The target is a phage tail protein from Xanthomonas, possibly a single domain of it.

Target sequence: MYAVKGRSYRGINPGAQLLPGEVLHDTLPFDLLVPTSSERNEEIRMGIGRWIDDVARGNGYDNAVSCASYVSSGMQKNKAEALALVAWRDAVWAAAYALLAAPPVGVTTLAQVITLLPKPAAFGWVADPIELIQLPPVNPSA

Starting binder sequence: QNSRAYRNALEGLESLRRVFARDPELMAIADDLRRQIDAVFEEEDDEEEARERMLRAWIGTNRKVMQYLRRLAREAQ

Backbone model:
């Protein structure tokens, strides 16, 4: 069962008390299963952010911000990775913003958007060996 | 230079050009970036210096792209 208010919802047990403005549903209404354009764009934006963080995590950084903090480091490997990540990250967001300003026909999913975005290898990012990048991520998307 | 770094940079630029294809000002910015990348890999013998110069050209180019897109958004209001 679900307690629904506008486009917000929560799973509840039968007989649970509803909050003000909530309407009880046995199943989620179909229009709540389909995101609005605004919800889709926000999901894509967050997904791009996760992708950037996952690339940084693939080489042992906590996230993209942690990697970027090495741009002035005396540790040459980390400095080189930070410069590459910053240049790539900025290109990703420039491209993503251009796509939002002029959306291509038929591009509606995160996966489709990522195929159009610049890739880390274009900026000299070299992924750590595959056995290292196959370790479980800290917070996997599910 | 036919280095892997140069080939990778050109692939990244092509990715950007596909996104920019319908806007002549964005395409002009991408064409200028191509000229900068070509100059870097022609002029620099040291691979690490070439890569750093190329990445700084990308950073400067992305700033120009964002400035243009912000101006475009203001004009649309």
């Amino acid at each position: 069962m679900y307690a629904v208010k506008g486009r917000s919802y929560r799973g509840i047990n039968p007989g649970a008390q509803l909050l003000p403005g909530e309407v009880l549903h046995d199943t989620l209404p179909f229009d709540l299963l389909v995101p609005t354009s605004s919800e889709r764009n926000e999901e894509i934006r967050m997904g791009i952010g996760r992708w950037i963080d996952d690339v940084a995590r693939g080489n042992g950084y906590d996230n993209a911000v942690s990697c970027a903090s090495y741009v002035s480091s005396g540790m040459q490997k980390n400095k080189a990775e930070a410069l590459a990540l910053v240049a790539w990250r900025d290109a990703v967001w420039a491209a993503a913003y251009a796509l939002l300003a002029a959306p291509p026909v038929g591009v509606t999913t995160l996966a489709q958007v990522i195929t159009l975005l610049p890739k880390p290898a274009a900026f000299g990012w070299v992924a750590d060996p595959i056995e290292l990048i196959q370790l479980p991520p800290v917070n996997p998307s599910a | 230079q036919n280095s892997r770094a140069y080939r990778n940079a050109l692939e990244g630029l092509e990715s950007l050009r596909r996104v920019f294809a319908r806007d002549p000002e964005l395409m002009a910015i991408a064409d200028d970036l191509r000229r900068q990348i070509d100059a870097v890999f022609e002029e620099e013998d040291d691979e690490e210096e070439a890569r750093e110069r190329m990445l700084r050209a990308w950073i400067g180019t992305n700033r120009k792209v964002m400035q243009y897109l912000r101006r475009l958004a203001r004009e649309a209001q």

All structures and effects on binding described here are computed, and none has been measured.

In terms of predicted binding, the first mutation, Leu69Met, is a large step backward from the starting design. Leu69, on the binder's third helix, rests against target Tyr97 and Ala98, whereas the methionine variant cannot be placed reliably on the target. Both side chains are hydrophobic, so this patch may depend on the compact, branched shape of leucine.

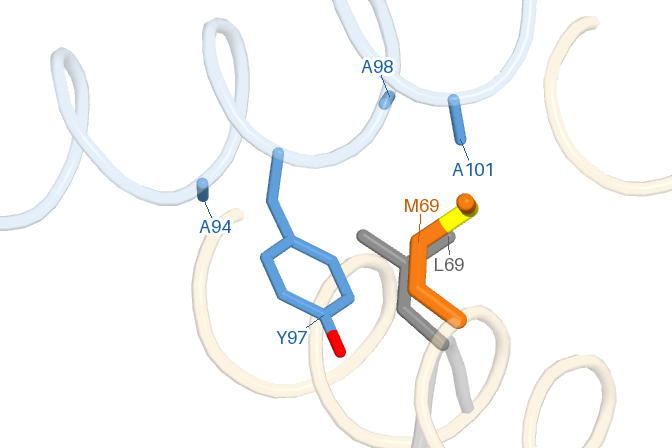
Leu69Met beside target Ala94, Tyr97, Ala98 and Ala101, with the old side chain gray, the new one orange and target residues blue, as in all close-ups. The close-ups each come from a single predicted structure, whose polar contacts are dashed; the discussion ignores those that don't recur across predictions.

The Arg18Ala variant shows sharply reduced predicted binding. Arg18, on the first helix, makes no lasting contact with the target, yet its replacement leaves the binding arrangement uncertain. The contacts do not explain the loss, and arginine is retained.

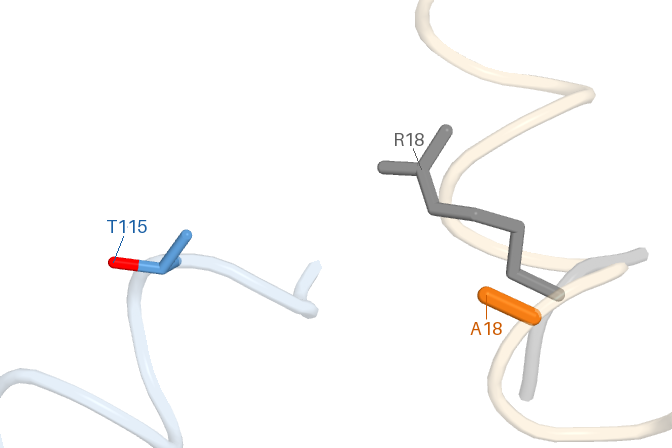
Arg18Ala near target Thr115.

With Phe41Ala, predicted binding improves greatly. Position 41, on the second helix, has no persistent target contact with either side chain. Elsewhere, binder Ser15 and Arg22 lose hydrogen bonds to the backbone of target Leu116 and Pro103, respectively, and binder Val19 loses contact with Leu116. These losses do not account for a gain, which may arise indirectly from how the binder's helices settle together. This variant becomes the working design.

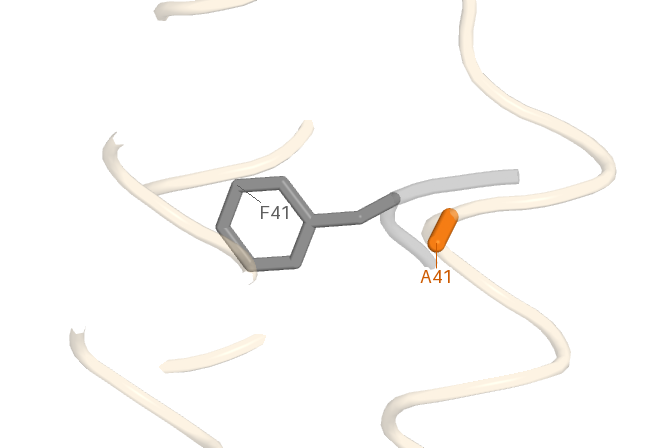
Phe41Ala, with no target residue close enough to be drawn.

In predicted binding, Leu55Ala falls far short of the working design. Leu55, on the third helix, nestles among target Leu83, Ala84, Ala87 and Phe123. The alanine variant has no dependable modelled position, probably because a methyl group cannot fill this hydrophobic site. Leucine stays.

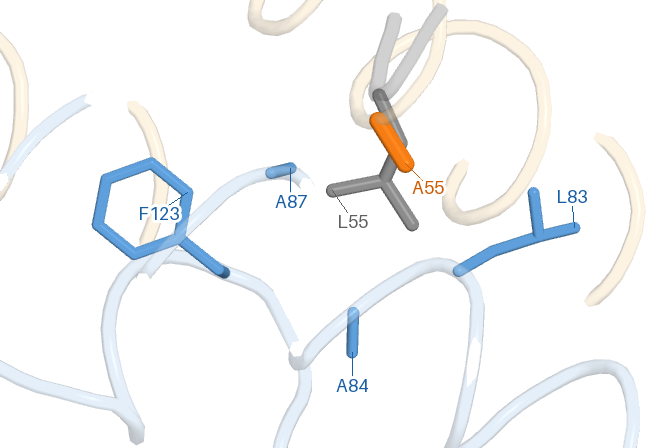
Leu55Ala beside target Leu83, Ala84, Ala87 and Phe123.

The Asn62Gln variant shows much weaker predicted binding and is set aside. Asn62, on the third helix, lies against target Asp90 and Ala91, but with glutamine no credible complex emerges. The mutation keeps the amide and adds one methylene group, which suggests little room for extra length where the binder and target helices meet.

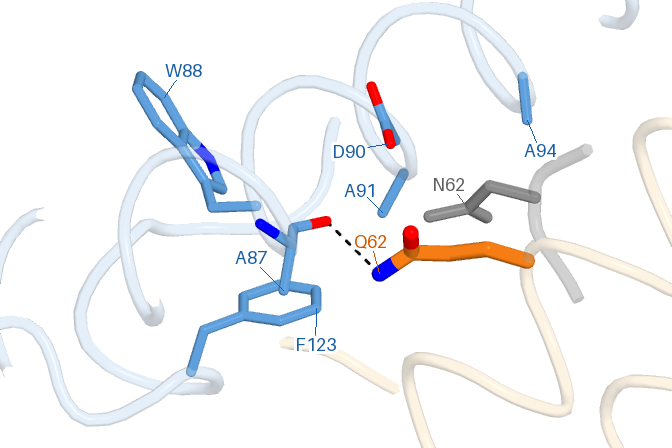
Asn62Gln beside target Ala87, Trp88, Asp90, Ala91, Ala94 and Phe123.

For Ser15Thr, the prediction is that binding improves. In the working design, Ser15 on the first helix only grazes target Leu116, Leu117 and Pro118, whereas threonine sits firmly against Pro118. Its added methyl group plausibly supplies nonpolar surface to meet the proline ring while preserving the hydroxyl. Thr15 joins Ala41 in the working design.

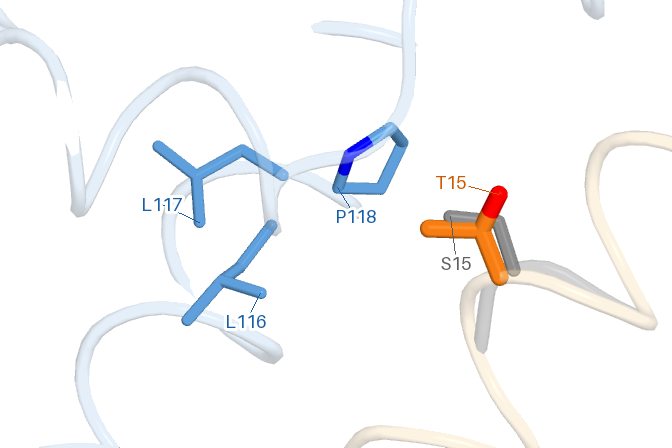
Ser15Thr beside target Leu116, Leu117 and Pro118.

In terms of computed binding, Leu55Phe is a major setback relative to the working design. Leucine's contacts with target Leu83, Ala84, Ala87 and Phe123 give way to a complex whose geometry is uncertain. Since alanine also fares poorly here, the site appears to select for size and shape as well as hydrophobicity. The mutation is dropped.

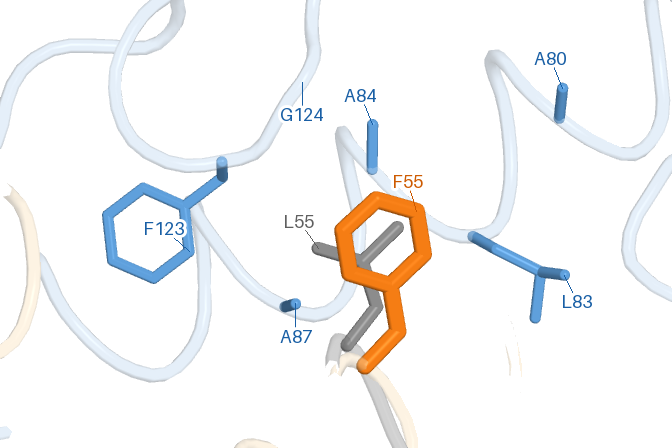
Leu55Phe beside target Ala80, Leu83, Ala84, Ala87, Phe123 and Gly124.

The Trp58Phe variant shows improved predicted binding. Trp58, on the third helix, contacts target Ala91 and Phe123, and phenylalanine keeps only the latter. Binder Glu11 gains contact with target Ala122, and binder Asn62 reaches target Ala94 while losing a hydrogen bond to the Ala87 backbone. Target Lys79 loses both a salt bridge with binder Glu52 and a like-charge approach by binder Arg56. The smaller ring may let the binder settle more comfortably while preserving aromatic contact. Phe58 is carried forward.

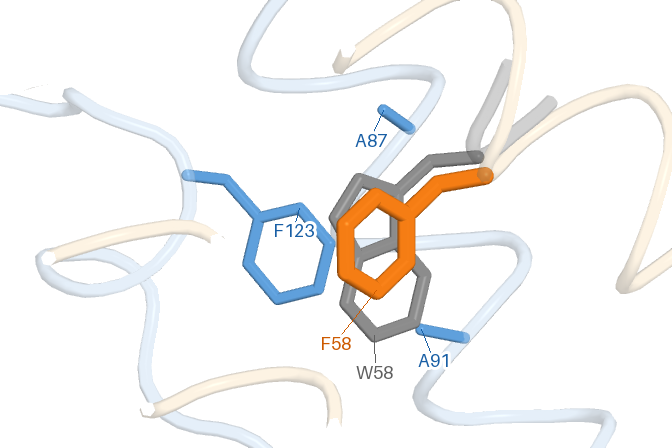
Trp58Phe beside target Ala87, Ala91 and Phe123.

With Leu26Glu, predicted binding deteriorates sharply. Leu26, on the second helix, lightly brushes target Ala98, and glutamate makes no sustained contact. Binder Phe20 also loses target Ala98, Arg22 its hydrogen bond to the target's Ala102 backbone, and Asn62 its contact with target Ala94. The Glu52 salt bridge and Asn62 hydrogen bond lost in the previous step return. A charge here may unsettle the nonpolar cluster around Ala98, and leucine is kept.

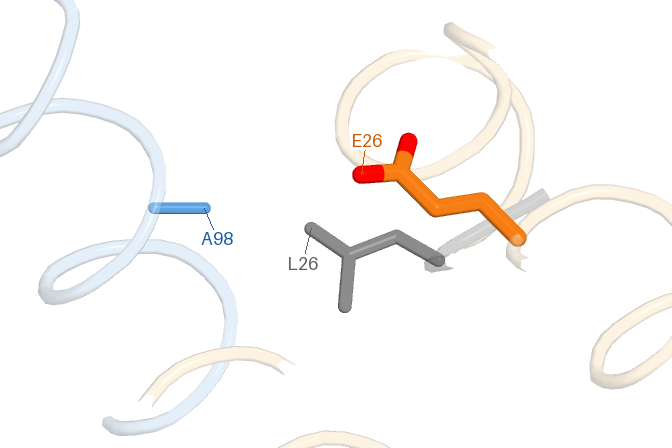
Leu26Glu near target Ala98.

In predicted binding, Leu55Tyr is far inferior to the working design. Tyrosine keeps target Leu83, Ala84 and Phe123 and adds a hydrogen bond to the Phe123 backbone, but loses Ala87. Binder Arg51 loses its hydrogen bond to the target's Ala80 backbone, and binder Asn62 loses target Ala94. Meanwhile, binder Leu16 meets target Ala91, and binder Glu52 and Arg56 both approach target Lys79. The new hydrogen bond apparently cannot offset the poorer fit of a ring, and the mutation is discarded.

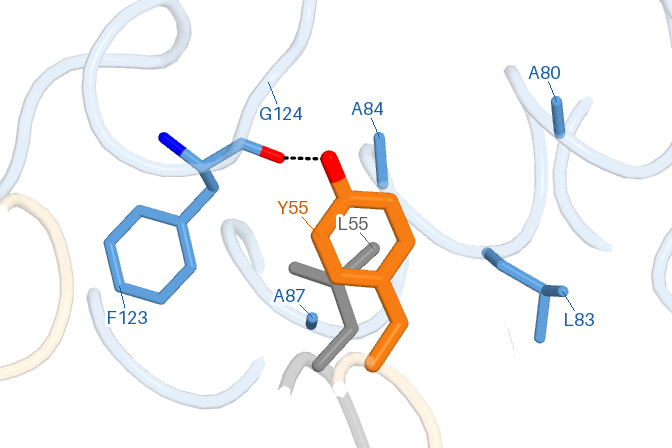
Leu55Tyr beside target Ala80, Leu83, Ala84, Ala87, Phe123 and Gly124.

The Arg22Leu variant shows essentially unchanged predicted binding. Arg22, in the loop after the first helix, hydrogen bonds to the backbone of target Ala102, whereas leucine makes no regular contact. This bond at the edge of the interface seems to contribute little, perhaps because water can replace it. With nothing gained, arginine remains.

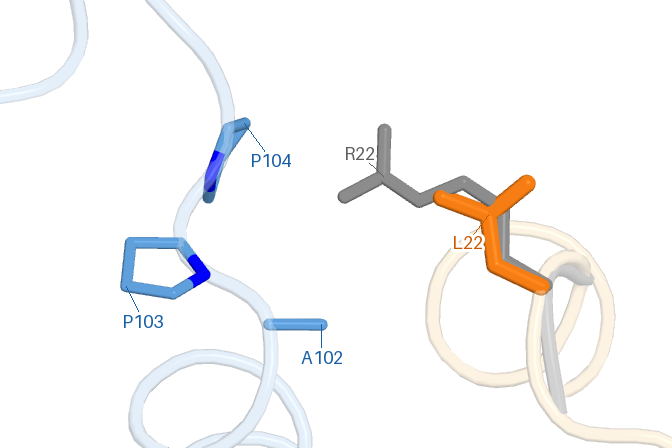
Arg22Leu beside target Ala102, Pro103 and Pro104.

For Leu55Ile, the computed result is that binding deteriorates greatly. Isoleucine keeps target Leu83 and Ala84 but loses Ala87 and Phe123. Binder Arg22 and Arg51 lose their hydrogen bonds to the target backbone, binder Asn62 regains its bond to target Ala87, and binder Arg56 nears the like-charged target Lys79. Because isoleucine matches leucine in size but branches closer to the backbone, shape is the likely cause. Leu55 is retained.

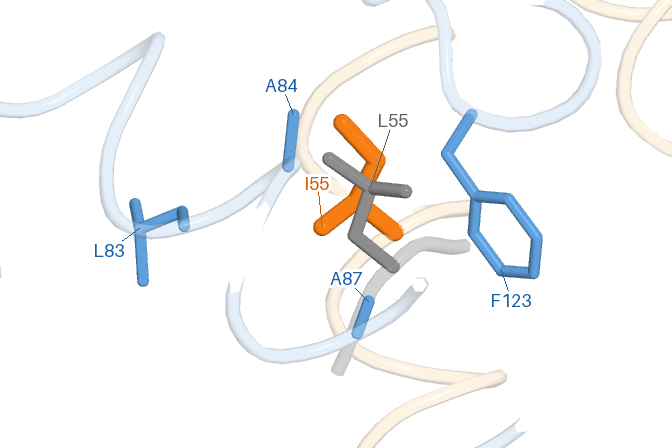
Leu55Ile beside target Leu83, Ala84, Ala87 and Phe123.

In terms of predicted binding, Arg51Met is neither a clear gain nor a clear loss relative to the working design. Arg51, on the third helix, hydrogen bonds to the backbone of target Ala80, while methionine only skims target Phe123 and Gly124. The bond from binder Arg22 to target Ala102 also disappears. Neither bond seems essential, but the mutation is not adopted.

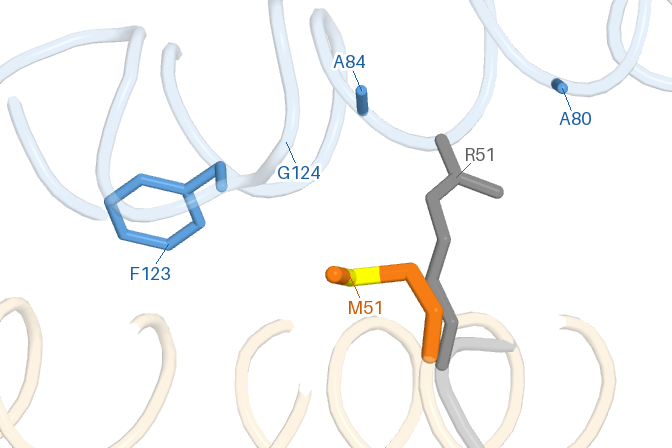
Arg51Met beside target Ala80, Ala84, Phe123 and Gly124.

The Arg51Leu variant shows about the same predicted binding as the working design. Leucine trades the hydrogen bond to target Ala80 for a glancing contact with target Phe123. Binder Glu11 loses target Ala122, and binder Arg22 again loses its bond to target Ala102. Position 51 thus appears to tolerate both charged and nonpolar side chains, and arginine is left in place.

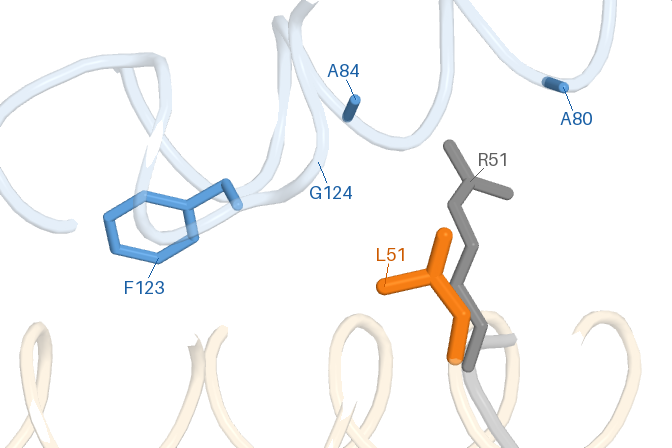
Arg51Leu beside target Ala80, Ala84, Phe123 and Gly124.

With Leu16Pro, predicted binding deteriorates severely. Leu16, within the first helix, makes faint contact with target Ala91, Ala95 and Pro118, and proline maintains none of it. The binder shifts on the target, and its Asn8, Arg22 and Asn62 lose contact with target Ala122, Ala102 and Ala94, respectively. Proline cannot donate a backbone hydrogen bond and probably distorts the helix. The mutation is not kept.

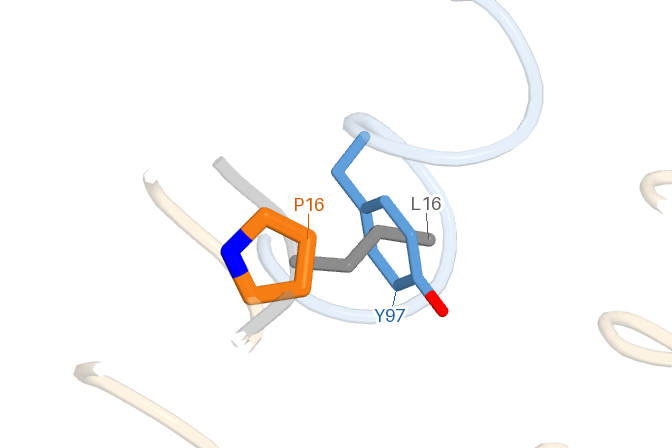
Leu16Pro near target Tyr97, with the old binder laid onto the new pose.

In predicted binding, Asn8Val is a large step down from the working design. Asn8, on the first helix, lies against target Ala122, whereas valine meets Phe123 instead. Binder Leu16 gains contact with target Ala91, and binder Glu52 forms a salt bridge with target Lys79. These changes do not readily explain the loss, although valine's branching near the backbone may suit the helix poorly. Asparagine stays.

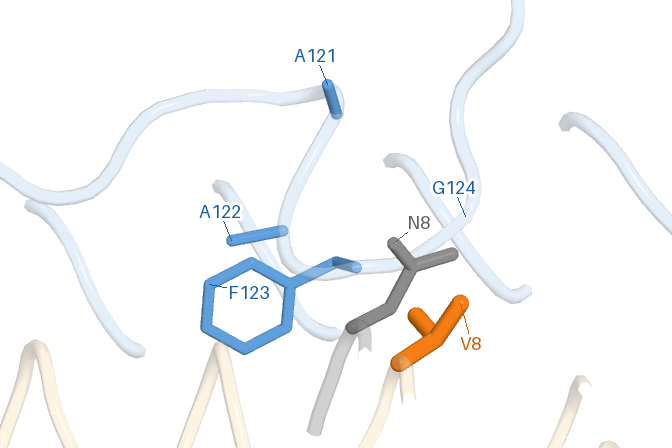
Asn8Val beside target Ala121, Ala122, Phe123 and Gly124.

The best design overall is Ser15Thr+Phe41Ala+Trp58Phe. It is predicted to bind far better than the starting design, and its interface is modelled with confidence.

Final binder sequence: QNSRAYRNALEGLETLRRVFARDPELMAIADDLRRQIDAVAEEEDDEEEARERMLRAFIGTNRKVMQYLRRLAREAQ

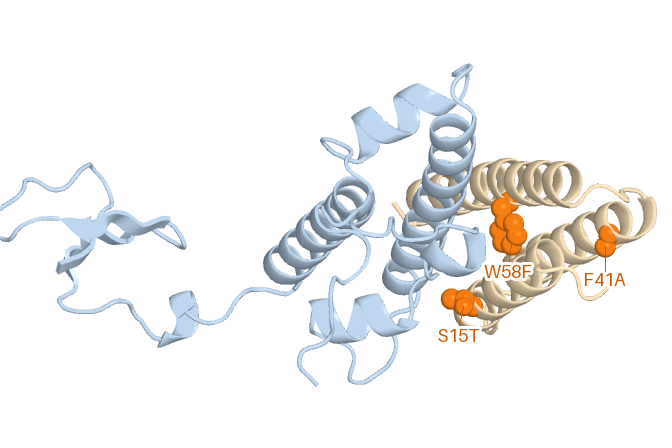
The whole final complex, with the target pale blue, the binder pale orange and the side chains that differ from the start as orange spheres.

The predictions favor a binder that fits closely against the target's alanine-rich helical surface and the nearby stretch from Leu117 to Phe123. The binder's third helix carries much of the interface. It is best served by leucine at 55 among target Leu83, Ala84, Ala87 and Phe123, phenylalanine rather than tryptophan at 58 against Phe123, a short amide at 62 against Asp90, Ala91 and Ala94, and leucine at 69 against Tyr97 and Ala98. Binder Ile59, Val65 and Met66 extend this nonpolar face, although they remain untested.

On the first helix, the predictions favor asparagine at 8 by target Ala122 and threonine at 15 against target Leu117 and Pro118, while the untested Val19 and Phe20 cover target Ala95, Ala98 and Leu99. Positions without steady target contact also matter, with arginine preferred over alanine at 18 and alanine over phenylalanine at 41. The hydrogen bonds from binder Arg22 and Arg51 appear dispensable, and a salt bridge to target Lys79 is no guarantee of better predicted binding. The predictions argue against shrinking, enlarging or reshaping Leu55, lengthening Asn62, and placing methionine at 69, valine at 8, proline at 16 or a negative charge at 26.